The problem at this site on the TIR-like domain of the Thoeris protein ThsB, from an Actinomycetes bacterium, was one of mixed chemistry. Aromatic and small nonpolar side chains sat among acids, lysines and polar loops, and a 65-residue helical minibinder had to cover the greasy parts without stranding polar groups away from water. Every structure and binding outcome here was computed, and nothing was measured.

Target sequence: MAKVRLFISYDYDNDAFLTEALVEQSKKTDSPFEFTDASVKVHLTGDWEEKVRGRIDRADQVAVICGKNTTTATGVTAEIEIAQALGKPYFLLAGYSSGGNKKPKSALASDKMYEWTWPNLKSLISGNR

Starting binder: NLKLFLNDDYTIFDLYKKIMEKIKEIFDKIIAESDDSEEEKKRRRKFMQEIMKKFMKIIMSLENQ

The predicted pose of the binder on its target:
């Protein structure tokens, strides 16, 4: 059974270290997911926007790591907008256990931010919302 | 908090991640409160993130035992 191909959207300037935690979780023997691409910190102009769109399009789902500054993370905002336009499933993870995690501006009011636990990740990957 | 016992709700992964989150908070505070220029603070934050990424990978790799 093929693993779900996951694109990670995250605040490159603040939350990059959290992506390594998710990458290491993906190496668990019961992991239902693997990675293809991660967020890029670049201005979204012509060529770069097409590359990001292509990476999201090739993924099966988008995982969004929400941190303390995610409201102002323009790359995350744009990546969610692209996922929405492509009809690509995405979910929001609470990046910090201390709290204070912010939804990106482009997230819908109905988008729940999930606790970052292994059971929740497996449930989200299976399509539960 | 007394939820350091390993179970379905709290694992070694959660402990290690929480430790790394705290280290990030400490680095951010030290850099923010320093007398460095904003450009120097930006470089230090970037450098610290690279170190933290490597340490996160190492410490989480130990959990895979």
């Amino acid at each position: 059974m093929a693993k779900v191909r996951l694109f990670i959207s995250y605040d490159y300037d603040n939350d990059a270290f959290l992506t390594e935690a998710l990458v290491e979780q993906s190496k668990k023997t019961d992991s239902p997911f693997e990675f293809t691409d991660a967020s890029v910190k670049v201005h979204l102009t012509g060529d770069w926007e097409e590359k990001v769109r292509g990476r999201i399009d090739r993924a099966d789902q988008v995982a969004v790591i929400c941190g303390k500054n995610t409201t102002t993370a323009t790359g995350v905002t744009a990546e969610i907008e692209i996922a929405q336009a492509l009809g690509k499933p995405y979910f929001l993870l609470a990046g910090y256990s201390s709290g204070g995690n912010k939804k990106p501006k482009s997230a819908l009011a109905s988008d729940k931010m999930y606790e970052w636990t292994w059971p929740n990740l497996k449930s989200l990957i299976s399509g539960n919302r | 908090n007394l939820k350091l016992f390993l179970n379905d709700d709290y694992t070694i992964f959660d402990l290690y991640k929480k430790i790394m989150e705290k280290i990030k908070e400490i680095f951010d505070k030290i850099i923010a409160e320093s007398d460095d220029s904003e450009e120097e603070k930006k470089r230090r934050r970037k450098f610290m993130q690279e170190i933290m990424k490597k340490f996160m990978k190492i410490i989480m790799s130990l959990e895979n035992q």

Target residues are always labelled as such, and all others belong to the binder. In the starting model, helix 2 placed Phe13 against target Ala21, Gln25 and Trp116, while Lys17, Glu21 and Lys24 hydrogen-bonded to target loops. Helix 3 laid Met52, Lys53, Met56 and Met60 along the target helix carrying Phe17, with Gln49 bonded to the backbone at its start. Each mutant was made from and compared with the best design so far, called the template.

## Mutant 1

F13W/K17G/K24E/K57L, placed in the starting template, was predicted to be very unfavorable to binding. No reliable complex emerged, so only the old contacts offered clues. Glycine removed the side chain through which Lys17 had reached the backbone of target Gly95 and leaned on target Trp116, and it also tends to loosen helices. Glutamate could not donate Lys24's hydrogen bond to the backbone of target Asn14.

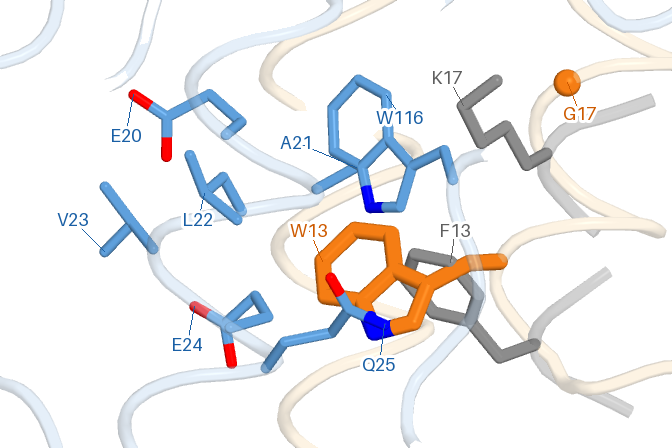
F13W and K17G laid onto the earlier pose near target Ala21, Gln25 and Trp116, with old side chains gray, new ones orange and target residues blue. The close-ups each come from a single predicted structure, whose polar contacts are dashed; some don't hold up in repeat predictions, and the text doesn't count them.

## Mutant 2

Y10E/K46H/I59L left the design a stronger binder in the prediction. Lys46 on helix 3 had made no lasting contact, whereas His46 rested against target Tyr12 and Asp13 and hydrogen-bonded to the latter. Positions 10 and 59 stayed clear of the target, so the histidine, a compact ring that can both pack and bond, was the likeliest contributor, though it was not tested alone. All three replacements entered the template.

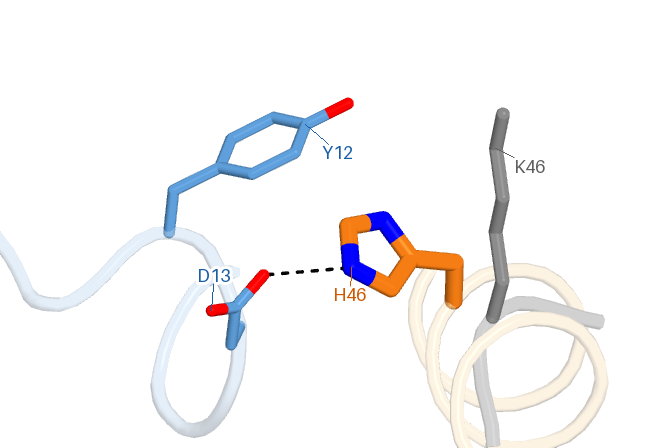
K46H beside target Tyr12 and Asp13.

## Mutant 3

After E10N/F13M/K24F/K57L, the modelled interface was plausibly less stable. Met13 touched target Gln25 and Lys28 but gave up target Ala21 and Trp116. Phe24 still met target Phe17 but had no donor for the backbone of target Asn14. Leu57 removed a positive charge near target Lys27, which apparently did not offset the losses.

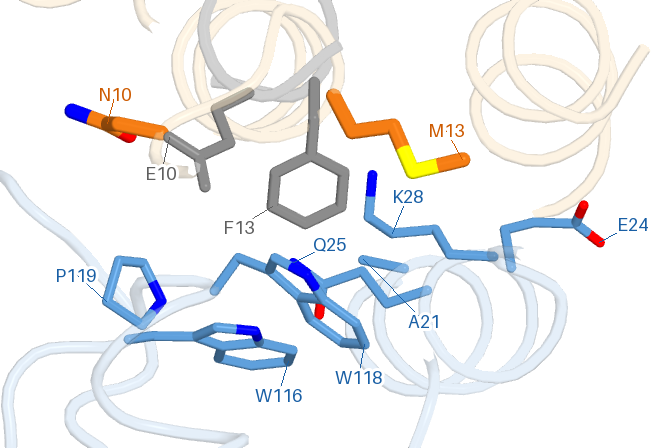
F13M and E10N with target Ala21, Gln25, Lys28, Trp116 and Trp118.

## Mutant 4

E21L/H46F/K57D seemed to diminish predicted affinity sharply, and the binder found no dependable placement. Glu21 had hydrogen-bonded to both the side chain and backbone of target Ser97, and His46 to target Asp13. Leucine and phenylalanine side chains can make neither kind of bond. Asp57 also put an acid where lysine had lain against target Glu20.

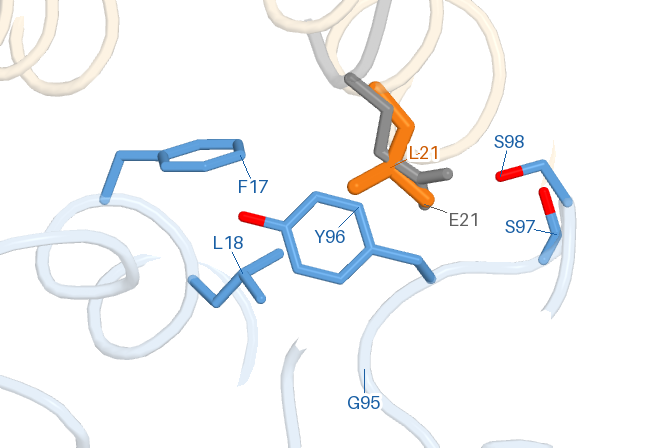
E21L beside target Phe17, Tyr96 and Ser97.

## Mutant 5

The F13Q/K24L/Q49N variant was expected to bind less tightly than the template. Gln13 only grazed the target, and Leu24 lost the bond to target Asn14. The shorter Asn49 kept backbone bonds to target Asn14 and Phe17 but not Ala16, and His46 lost its bond to target Asp13. Glu25 gained a salt bridge to target Lys68 and a bond to target Ser98, without rescuing the mutant.

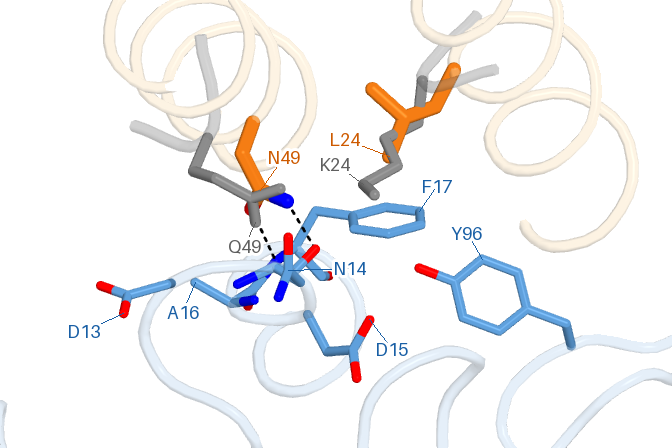
Q49N and K24L around target Asn14, Ala16 and Phe17.

## Mutant 6

In the template, F13L/E21P/Q49F/M56E appeared strongly unfavorable to predicted binding. The binder moved to another surface, with Phe49 near target Gln84 and Tyr90, and Glu56 near target Leu108. Proline probably disturbed helix 2, phenylalanine could not reproduce Gln49's backbone bonds, and Glu56 would have faced target Glu20 at the original site.

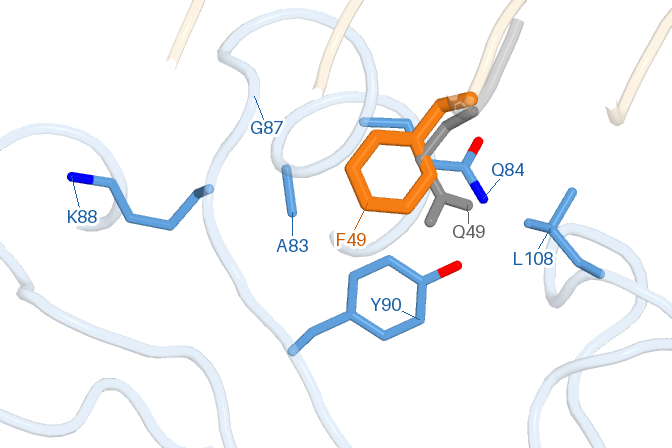
Q49F near target Gln84, Tyr90 and Leu108, with the old binder laid onto the new pose.

## Mutant 7

M20K/M52S/M56Q made for a much weaker predicted binder, with no trustworthy docked structure. All three methionines had lain against target Phe17, and Met56 also covered target Glu20 and Ala21. Making them charged or polar together presumably dismantled the nonpolar cradle around that ring.

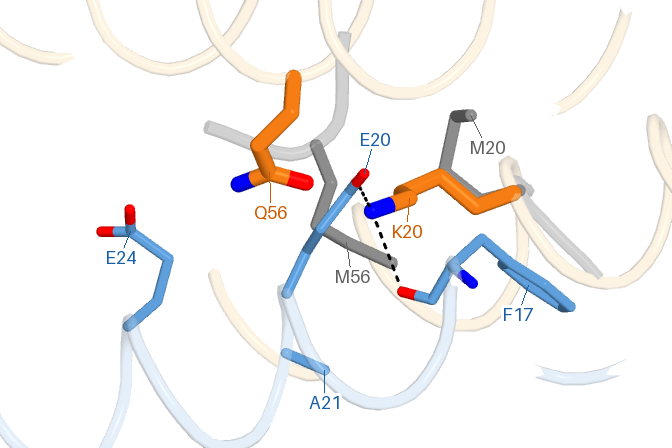
M56Q and M20K near target Phe17, Glu20 and Ala21.

## Mutant 8

The computed interface after F13M/K42P/M60K was plausibly far less stable. Lys60 formed a salt bridge with target Glu24, but Met13 again failed to reach target Trp116. Pro42 hardly touched the target, yet it may have distorted helix 3, since His46, a turn away, lost its bond to target Asp13.

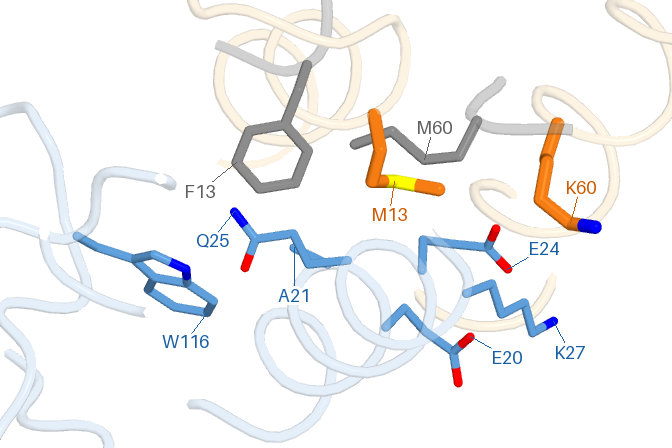
F13M and M60K with target Ala21, Glu24 and Trp116.

## Mutant 9

M20Q/K24Q/Q49L seemed to cut predicted affinity severely, leaving no convincing complex. Gln49 had bonded to the backbone of target Asn14, Ala16 and Phe17, where a loop enters a helix. Backbone groups at such a spot often lack partners, which suits an amide and not a leucine. The packing of Met20 on target Phe17 and Lys24's bond to target Asn14 were also at stake.

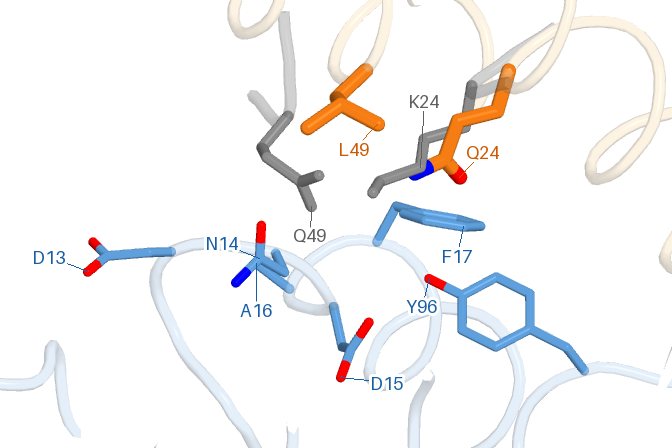
Q49L and K24Q around target Asn14, Ala16 and Phe17.

## Mutant 10

By prediction, the D14Q/K24Y/Q49N/M52L variant should bind more tightly than the template. Asp14 had been out of steady contact, whereas the longer Gln14 reached the backbone of target Trp116. Tyr24 lay against target Phe17 and bonded to both the backbone and side chain of target Asn14, combining a ring with the polar tip that phenylalanine and leucine had lacked. Asn49 preserved the backbone bonds of Gln49, and Leu52 stayed on target Phe17.

Elsewhere, Glu10 bonded to the backbone of target Trp118, and Glu25 engaged target Lys68 and Ser98. No single replacement could be credited, and Q49N had also been part of the less favorable mutant 5. All four were carried into the template.

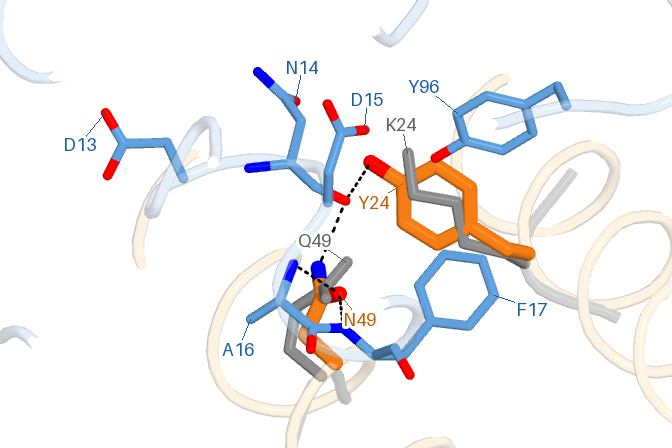
Q49N and K24Y around target Asn14, Ala16 and Phe17.

## Mutant 11

Adding E10M/F13Y/E25K to the new template looked highly unfavorable to modelled binding. Met10 exchanged the backbone bond to target Trp118 for packing, and Tyr13 retained target Gln25 but lost target Ala21 and Trp116. Lys25 left the interface, as one might expect of a positive charge facing target Lys68.

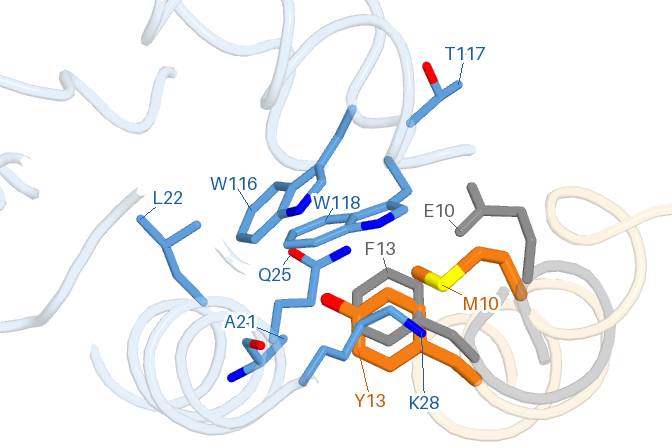
F13Y and E10M near target Gln25, Trp116 and Trp118.

## Mutant 12

E21K/Y24R/K42R/K57E left a far weaker binder by calculation, and its position on the target was unresolved. Lys21 could not accept hydrogen bonds from target Ser97 as glutamate could, Arg24 removed the ring beside target Phe17, and Glu57 brought like charge toward target Glu20. K42R at least kept the charge that had paired with target Asp13.

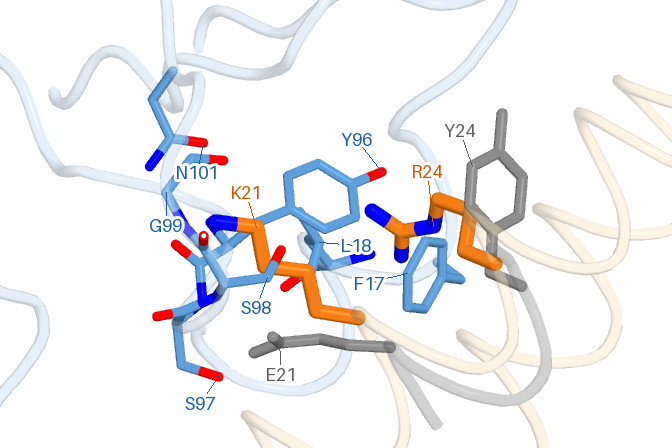
E21K and Y24R laid onto the earlier pose near target Phe17, Tyr96 and Ser97.

## Mutant 13

With K17Q/Y24L/E25D/K53E, the predicted interface was plausibly much less stable. Gln17 kept the bond to target Gly95 but no longer lay on target Trp116, and Leu24 lost target Asn14. Asp25 kept its charge but seemed too short for target Lys68 and Ser98. Glu21 took over those partners and gave up the backbone of target Ser97, while Glu53 lost contact with target Glu20.

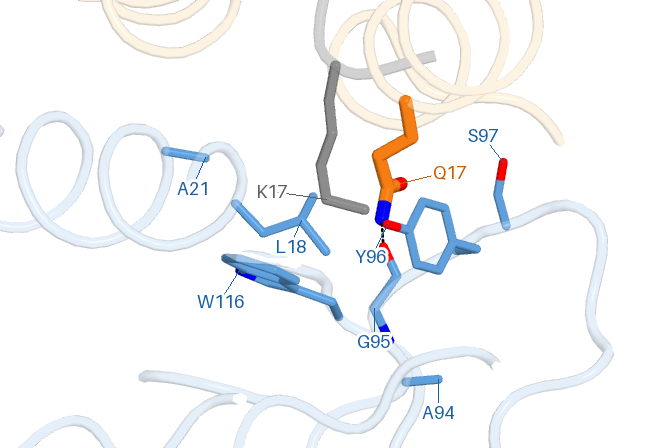
K17Q beside target Gly95 and Trp116.

## Mutant 14

K18E/E25R/L52I/S61L seemed to diminish computed affinity. Arg25 lost target Lys68 and Ser98, consistent with charge repulsion, and Glu18 merely brushed target Ser97, where Lys18 had packed. Ile52 still met target Phe17, although Met20 slipped off it. Leu61 remained at the fringe.

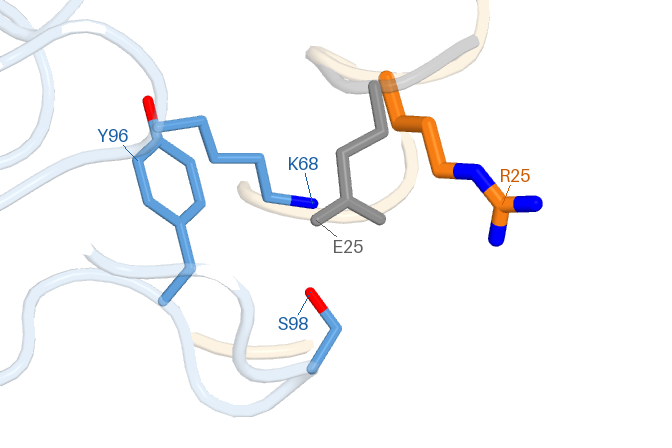
E25R near target Lys68 and Ser98.

## Mutant 15

The K17M/K42L/L52Q/S61N variant was predicted to bind about as well as the template. Met17 lost the bond to target Gly95 but packed against target Leu18 and Trp116, while Gln52 still touched target Phe17. Leu42 gave up the salt bridge to target Asp13, and Tyr24 and Glu25 each lost some hydrogen bonding. New bonds from Asn61 to target Glu24 and from Glu21 to the backbone of target Ser98 may have compensated. The template was kept.

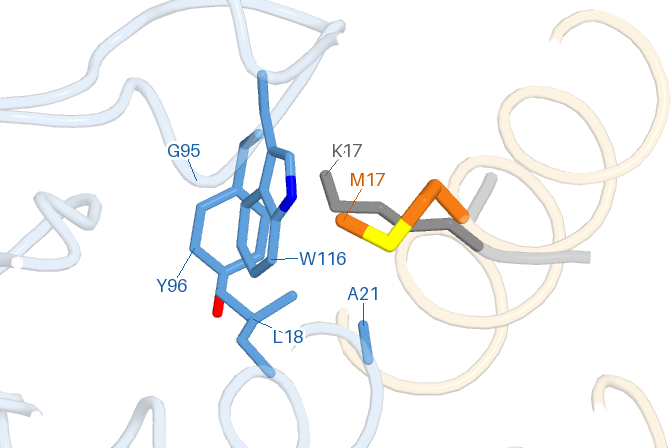
K17M beside target Leu18, Gly95 and Trp116.

## Mutant 16

E10G/F13T/K18S, once in the template, appeared very unfavorable to predicted binding. Each replacement shortened a side chain on helix 2. Gly10 and Thr13 lost steady contact with the target, and Ser18 scarcely reached target Ser97. Met56 and Met60 on helix 3 also lost packing, suggesting that the whole binder sat less snugly.

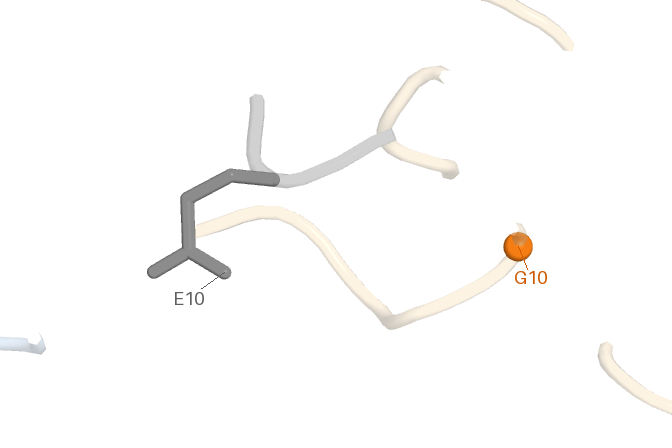
E10G with the old binder laid onto the new pose, and no target residue near enough to draw.

## Mutant 17

F13W/E25K/N49E left the design a much weaker binder in the model. Trp13 kept all of phenylalanine's partners, so the trouble more likely lay elsewhere. Lys25 again lost target Lys68 and Ser98. Glu49, which can accept but not donate hydrogen bonds, held only the backbone of target Ala16.

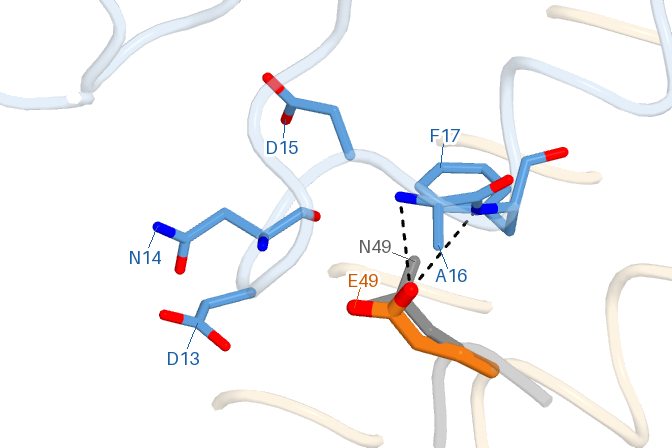
N49E near target Asn14, Ala16 and Phe17.

## The overall best design

Mutant 10 was the best design, with a confidently modelled interface and predicted binding far better than the start. It carried Y10E/D14Q/K24Y/K46H/Q49N/M52L/I59L.

Final sequence: NLKLFLNDDETIFQLYKKIMEKIYEIFDKIIAESDDSEEEKKRRRHFMNEILKKFMKILMSLENQ

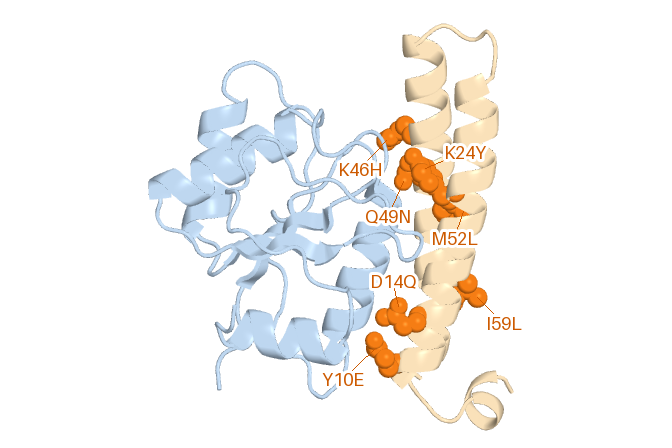
The whole final complex, with the target pale blue, the binder pale orange and side chains that differ from the start as orange spheres.

Because replacements always came in groups, the preferences at single positions remained inferences. The predictions favored a largely nonpolar cradle for target Phe17, built from Met20, Tyr24, Leu52 and Met56, with Met60 continuing along the target helix. They also favored phenylalanine at 13, spanning target Ala21, Gln25 and Trp116. Positions 17 and 52 seemed more forgiving, accepting methionine and glutamine respectively in one mutant.

Around that core, the models favored polar groups of the right length: an amide at 49 for the backbone from target Asn14 to Phe17, the Tyr24 hydroxyl for target Asn14, and glutamates at 21 and 25 for target Ser97, Ser98 and Lys68. His46 met target Tyr12, while Glu10 and Gln14 reached the backbone of target Trp118 and Trp116. The predictions argued against positive charge or a shorter acid at 25, acids facing target Glu20, nonpolar side chains at 21 or 49, polar ones at 20 or 56, and proline or glycine within the binding helices.